Designing a minibinder against dihydrofolate reductase

The target, dihydrofolate reductase from Actinomycetes: MSPTSIGLIWAQTPDGVIGADNAIPWRVPEDLAYFKTVTAGHPVIMGRRTWDSLPARFRPLPERRNIVVTRQFDWSAPGAERAGSLDEALKLTAADTAWVMGGGEIYRAAMDHATELAVTEVDTRVAGDAYAPAVGPEWRVDSDSGWRESTSGLRYRWLRYVR

The starting design, a 92-residue minibinder: SDLLTEEDKEEFREMLEEEREEIEDPELYDKLKAAFDRAIDAEGITLSALLEFILGMIEDLYMSNDDDTARQLEKLARRVQRRIRERRAAQQ

The starting binder faces the target with its third and fourth helices. The site includes target Arg27 in a loop, a helical stretch from Pro29 to Lys36, a loop bearing Arg57 and Phe58, and a strand-and-loop segment from Glu149 to Gly153. Every structure and binding effect here is predicted by computer, and none is measured. Each trial edits the binder and is compared with the baseline, the best design up to that point.

1. Is the variant with leucine 55 to phenylalanine and arginine 78 to lysine a poorer binder than the baseline? Prediction: yes, a poorer binder. On helix 3, Phe55 keeps leucine's contacts with target Thr151 and Ser152 but trades Pro29 for Arg27. On helix 4, Lys78 only grazes Thr151, against which arginine rested, and binder Arg85 loses its salt bridge to target Glu149. A looser helix 4 may be the cost, though either edit could be responsible. Neither is kept.

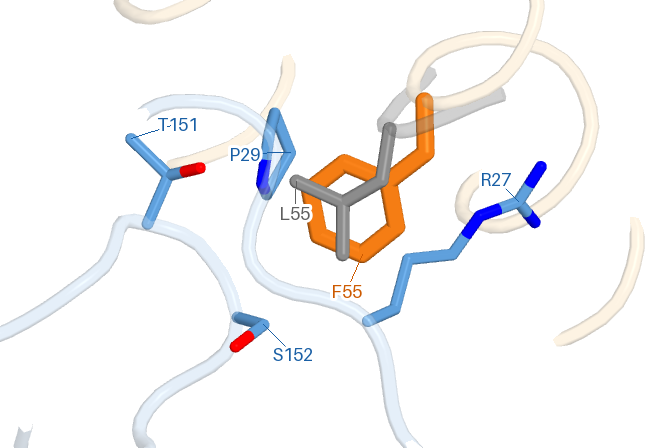
Leucine 55 to phenylalanine near target Arg27, Pro29, Thr151 and Ser152, with the old side chain gray, the new one orange and target residues blue. In every panel, a dashed line is a polar contact in that particular model; the text counts only contacts that most of the models share.

2. Evaluate glutamate 59 to glutamine, tyrosine 62 to aspartate and arginine 85 to lysine: better binder, worse binder, or equivalent? Prediction: a far worse binder, with no reliable placement on the target. In the baseline, Glu59 on helix 3 pairs with target Arg27, neighboring Tyr62 covers Pro29 and Ala33, and Arg85 on helix 4 pairs with Glu149. Neutralizing Glu59 and putting a charge against a nonpolar patch are both plausible causes. The baseline stands.

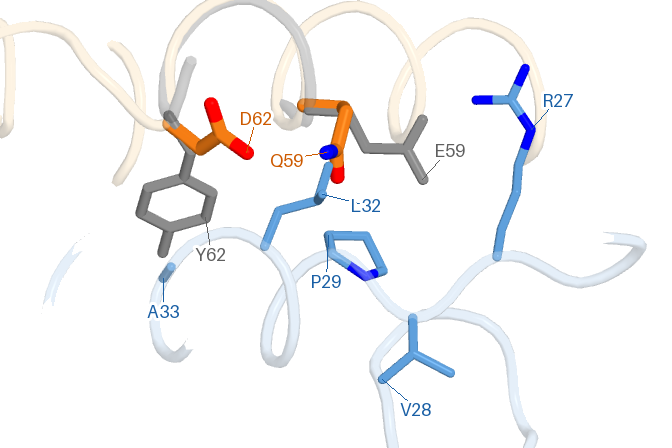
Glutamate 59 to glutamine and tyrosine 62 to aspartate, laid onto the baseline's pose near target Arg27, Pro29, Leu32 and Ala33.

3. Is alanine 42 to glycine a neutral change as far as binding goes? Prediction: yes, about neutral. Position 42 lies in a binder loop and has no lasting contact with the target as either residue, so the lost methyl group probably matters little. Alanine stays.

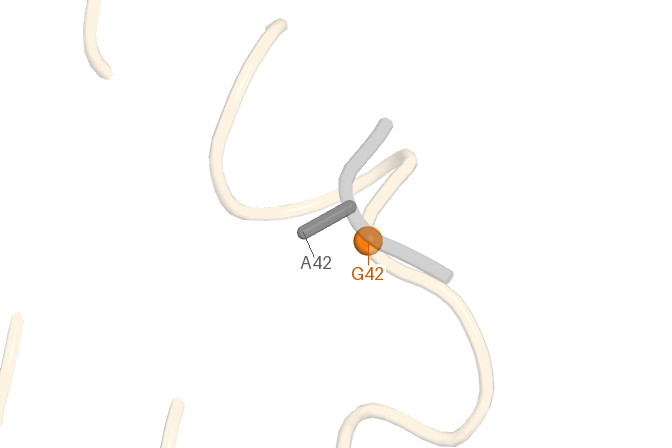
Alanine 42 to glycine, with no target residue close enough to be drawn.

4. Do leucine 51 to histidine and aspartate 60 to glutamate make the binder–target association less stable? Prediction: no, it becomes more stable. Both sit on helix 3. Leu51 only brushed target Thr151, whereas His51 hydrogen-bonds to its backbone and rests against Ser152. Glu60 preserves aspartate's salt bridge to target Arg57 but gives up contact with Phe58. A polar ring suits exposed loop backbone, which may explain the gain, though the edits are not tested separately. Both enter the baseline.

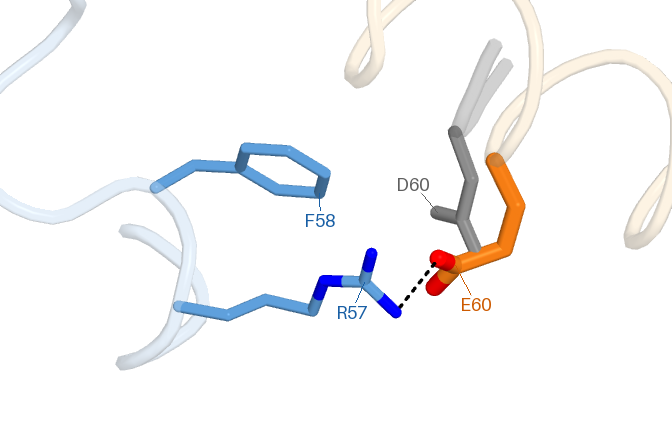
Aspartate 60 to glutamate beside target Arg57 and Phe58.

5. Is the variant with leucine 55 to tryptophan and glutamine 81 to tyrosine a poorer binder than the baseline? Prediction: yes, much poorer, and its position on the target is uncertain. Leu55 now nestles among target Arg27, Thr151 and Ser152, while Gln81 on helix 4 hydrogen-bonds to Glu149 and lies against Gly153. Large aromatic rings may not fit in one or both places. The edits are dropped.

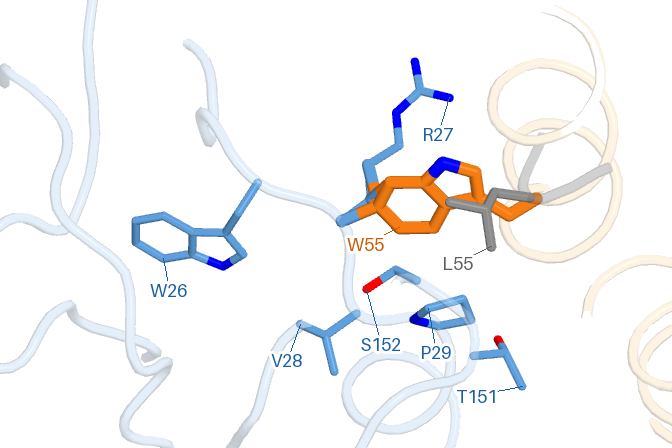
Leucine 55 to tryptophan among target Trp26, Arg27, Pro29, Thr151 and Ser152.

6. Evaluate leucine 55 to glutamate, glutamate 60 to glutamine and serine 64 to isoleucine: better binder, worse binder, or equivalent? Prediction: a far worse binder, with no dependable bound structure. These helix 3 edits put a charge in leucine's nonpolar place, remove the charge that pairs with target Arg57, and add bulk where Ser64 skims Phe58. Any of them could contribute, and none is kept.

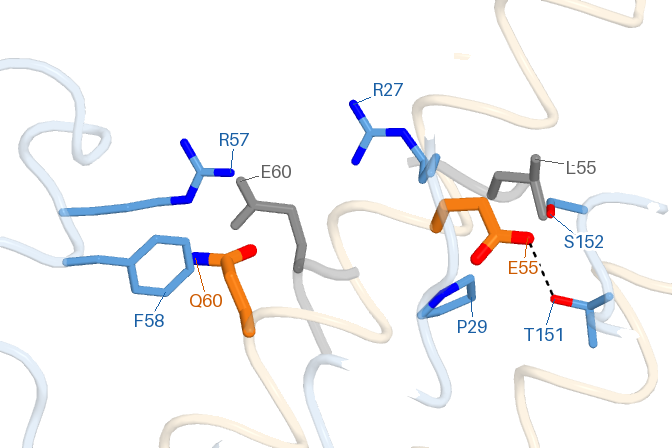
Leucine 55 to glutamate and glutamate 60 to glutamine near target Arg27, Pro29, Arg57, Phe58, Thr151 and Ser152.

7. Taken together, are aspartate 25 to serine, histidine 51 to leucine and leucine 73 to arginine neutral for binding? Prediction: no, strongly detrimental, leaving no trustworthy docking. Leucine cannot make the hydrogen bond from His51 to the backbone of target Thr151, but the starting design docks with Leu51, so that seems an incomplete explanation. Binder Asp25, in a loop, and Leu73, on helix 4, have no stable target contacts. Arginine at 73 might disturb the binder's own fold. The baseline is unchanged.

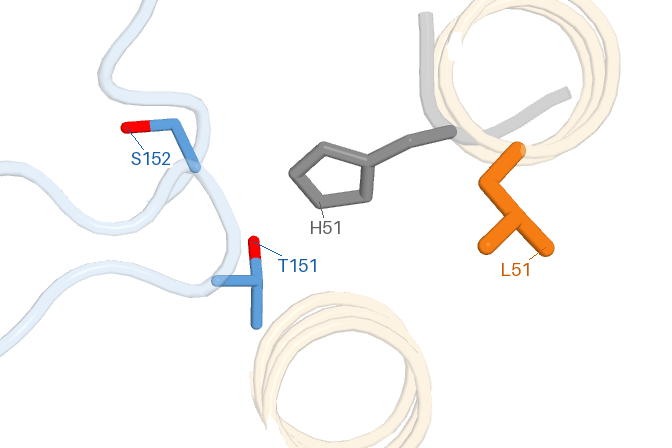
Histidine 51 to leucine, laid onto the baseline's pose beside target Thr151 and Ser152.

8. Does aspartate 67 to glutamate make the association less stable? Prediction: yes, it becomes less stable. Asp67, on helix 4, forms a salt bridge with target Lys36. Glu67 loses it and merely skims Ala33 and Thr37. Farther off, binder Glu52 loses a backbone hydrogen bond to target Arg27, and binder Leu55 and Ile58 lose contact with Arg27 and Pro29, respectively. The charge is the same, so the extra methylene probably misplaces it and shifts the binder. Aspartate stays.

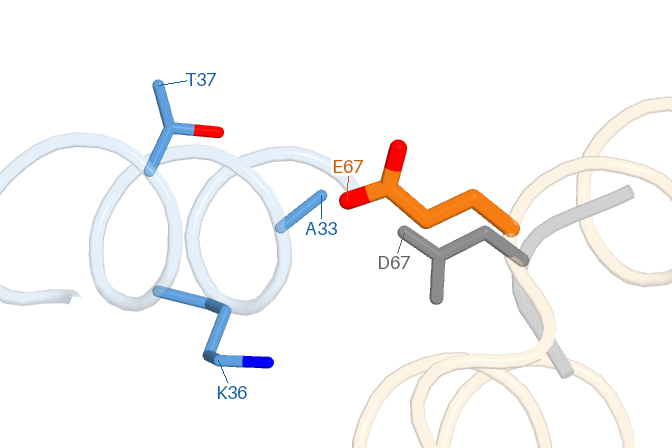
Aspartate 67 to glutamate near target Ala33, Lys36 and Thr37.

9. Is the variant with glutamate 52 to isoleucine, glutamate 74 to tryptophan and arginine 78 to histidine a poorer binder than the baseline? Prediction: yes, far poorer, with no convincing arrangement of the complex. Isoleucine cannot keep the salt bridge from Glu52, on helix 3, to target Arg27. On helix 4, histidine is a short, mostly neutral substitute for Arg78, which reaches target Glu30 and the Glu149 backbone. Tryptophan removes a negative charge near Glu30 but may crowd Thr151. The effects cannot be separated, and all are discarded.

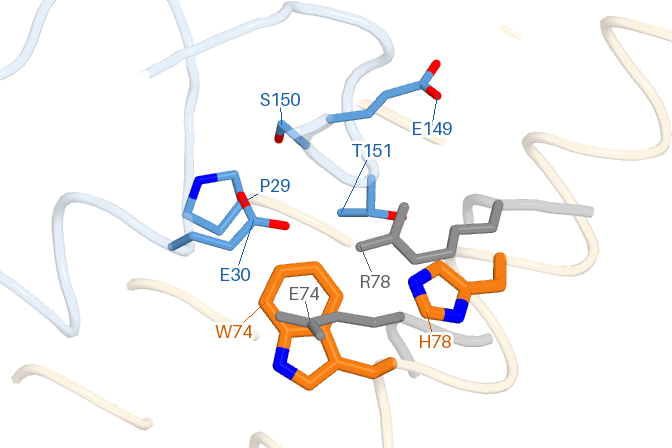
Glutamate 74 to tryptophan and arginine 78 to histidine near target Pro29, Glu30, Glu149 and Thr151.

10. Evaluate phenylalanine 36 to leucine, glutamate 52 to aspartate and leucine 55 to serine: better binder, worse binder, or equivalent? Prediction: a much worse binder, whose placement is unresolved. Asp52 may be too short to hold target Arg27 as glutamate does, and Ser55 offers little of the surface that leucine presents to Arg27, Thr151 and Ser152. Binder Phe36, on helix 2, makes no regular target contact, so any effect there is probably indirect. None carries forward.

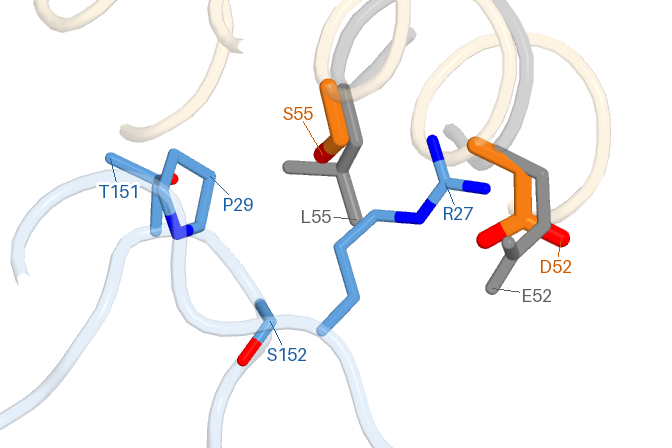
Leucine 55 to serine and glutamate 52 to aspartate near target Arg27, Pro29, Thr151 and Ser152.

11. Is glutamine 81 to asparagine a neutral change for binding? Prediction: yes, roughly neutral. The shorter amide on helix 4 gives up the hydrogen bond to target Glu149 and only just reaches Gly153. Those contacts apparently contribute little, perhaps because water can replace a hydrogen bond at the edge of an interface. Glutamine remains.

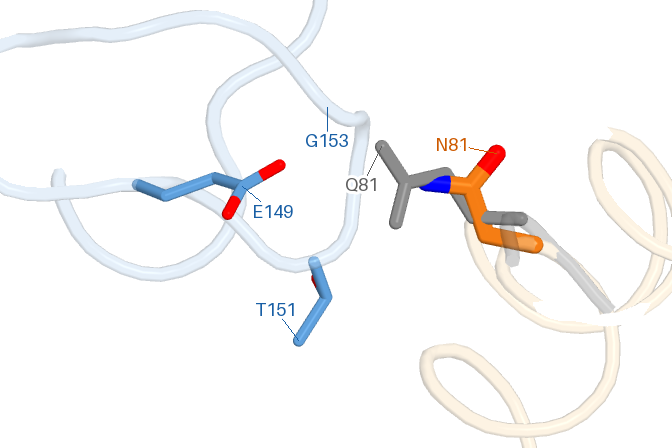
Glutamine 81 to asparagine near target Glu149, Thr151 and Gly153.

12. Does arginine 85 to aspartate make the association less stable? Prediction: yes, stability falls. Arg85, on helix 4, forms a salt bridge with target Glu149, whereas Asp85 has no persistent target contact. A short acid cannot pair with glutamate, and that lost attraction is the likely cause. Arginine is retained.

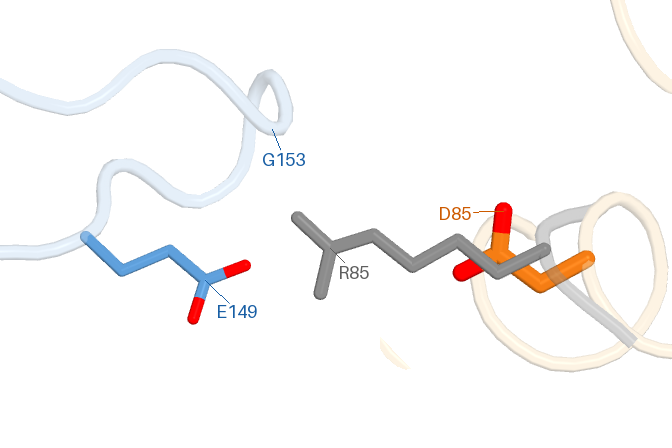
Arginine 85 to aspartate near target Glu149 and Gly153.

13. Is the variant with leucine 55 to lysine and tyrosine 62 to arginine a poorer binder than the baseline? Prediction: yes, far poorer, with no credible binding position. Leu55 lies against target Arg27, and Tyr62 covers Pro29 and Ala33 close to Lys36. Both edits thus bring positive charge to helix 3 near basic target residues, so repulsion and lost nonpolar contact may both contribute. Neither is adopted.

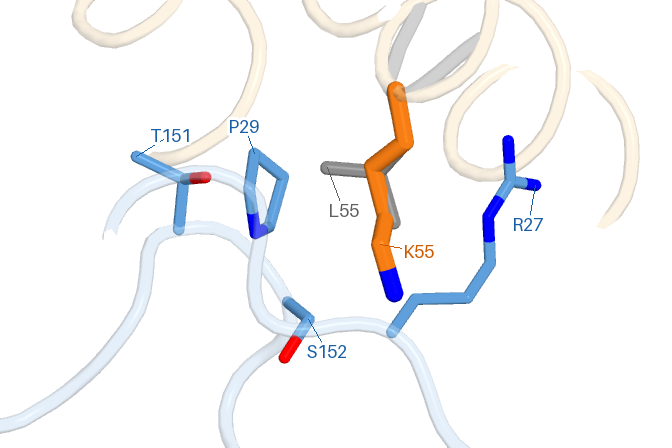
Leucine 55 to lysine, laid onto the baseline's pose near target Arg27, Pro29, Thr151 and Ser152.

14. Evaluate tyrosine 62 to isoleucine: better binder, worse binder, or equivalent? Prediction: a better binder. Ile62, on helix 3, retains tyrosine's contacts with target Pro29 and Ala33 and the backbone hydrogen bond to Lys36. It also nestles against Leu32 and Lys36. A compact, branched hydrocarbon seems to fit this largely nonpolar helix face more closely than a flat ring does. The edit joins the baseline.

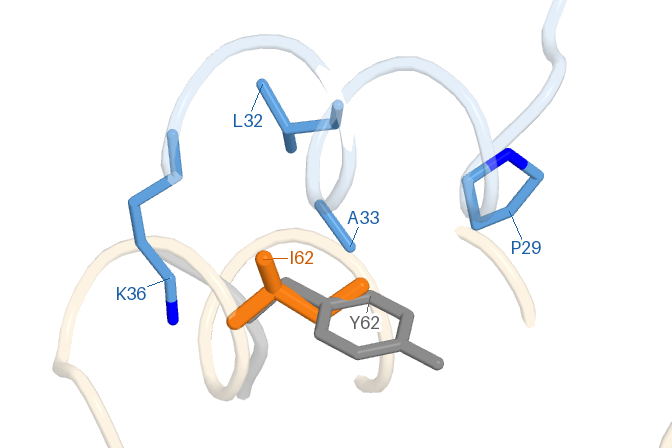
Tyrosine 62 to isoleucine beside target Pro29, Leu32, Ala33 and Lys36.

15. Taken together, are glutamate 60 to phenylalanine, serine 64 to alanine and arginine 78 to glutamate neutral for binding? Prediction: no, highly detrimental. On helix 3, Phe60 still lies against target Arg57 but cannot form the salt bridge, and Ala64 loses serine's faint contact with Phe58. On helix 4, Glu78 still meets Thr151 but loses the salt bridge to Glu30 and brings negative charge to an acidic region. The charge changes are the likeliest causes, although neither is isolated. The baseline holds.

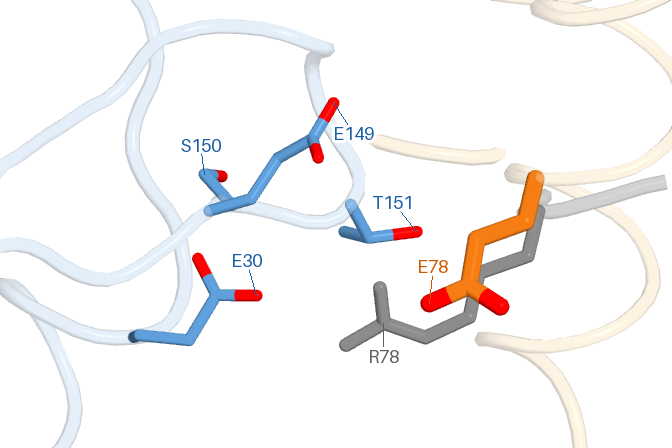
Arginine 78 to glutamate near target Glu30, Glu149, Ser150 and Thr151.

16. Do threonine 46 to serine, glycine 56 to serine and glutamate 74 to methionine make the association less stable? Prediction: no, it becomes more stable. On helix 3, Ser56 hydrogen-bonds to target Arg27, which glycine hardly reached. On helix 4, Met74 keeps the Thr151 contact and also lies against Glu30, although binder Arg78 loses its salt bridge to that residue. Loop position 46 has no consistent target contact before or after. The new hydrogen bond and an uncharged neighbor for Glu30 may both help, but the credit cannot be divided. All three edits are kept.

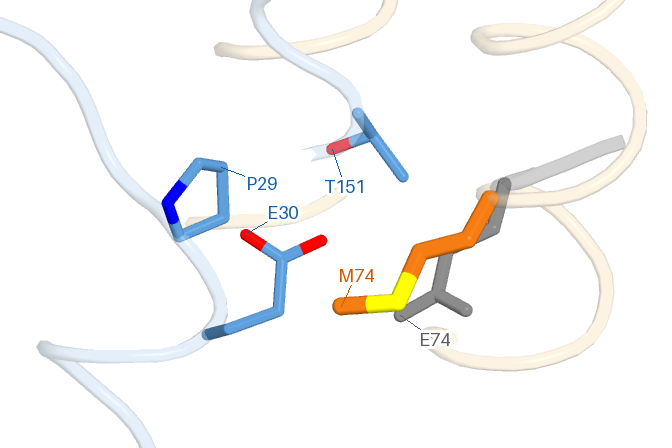
Glutamate 74 to methionine near target Pro29, Glu30 and Thr151.

The best design overall comes from trial 16: SDLLTEEDKEEFREMLEEEREEIEDPELYDKLKAAFDRAIDAEGISLSALHEFILSMIEELIMSNDDDTARQLMKLARRVQRRIRERRAAQQ

It carries Ser46, His51, Ser56, Glu60, Ile62 and Met74. It is predicted to bind far better than the starting design, and its interface is modelled with confidence.

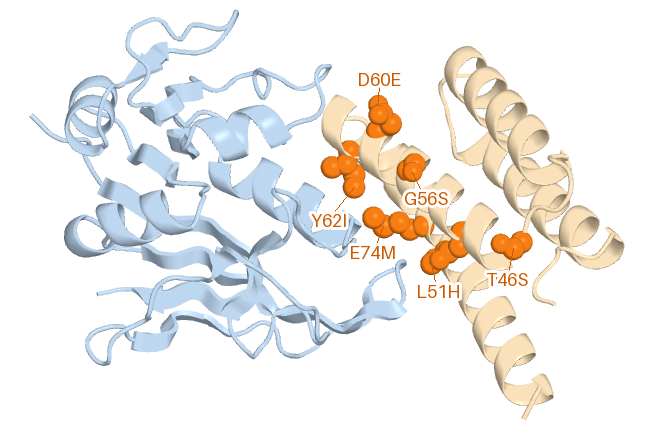
The whole final complex, with the target pale blue, the binder pale orange and side chains that differ from the start as orange spheres.

The predictions favor a binder with a nonpolar center and matched charges around it. Binder Ile58, Ile62 and Met63 cover target Pro29, Leu32, Ala33 and Phe58, while Leu55 sits between Arg27 and the Thr151 loop. Single edits give the clearest support for isoleucine at 62, for the short acid Asp67 opposite target Lys36, and for Arg85 opposite target Glu149.

Evidence from combined edits is less certain. It favors glutamates at binder positions 52 and 59 for target Arg27 and at 60 for Arg57, hydrogen-bonding side chains at 51 and 56, and methionine at 74 with arginine at 78 over target Thr151. Position 81 tolerates a shorter amide, and position 42 tolerates glycine.

The predictions argue against lengthening Asp67 or reversing the charge at 85. They also discourage charged residues at 62, neutralizing the acids that face the target's arginines, and replacing Leu55 with anything aromatic, charged or small and polar, though those changes were only ever tried alongside others.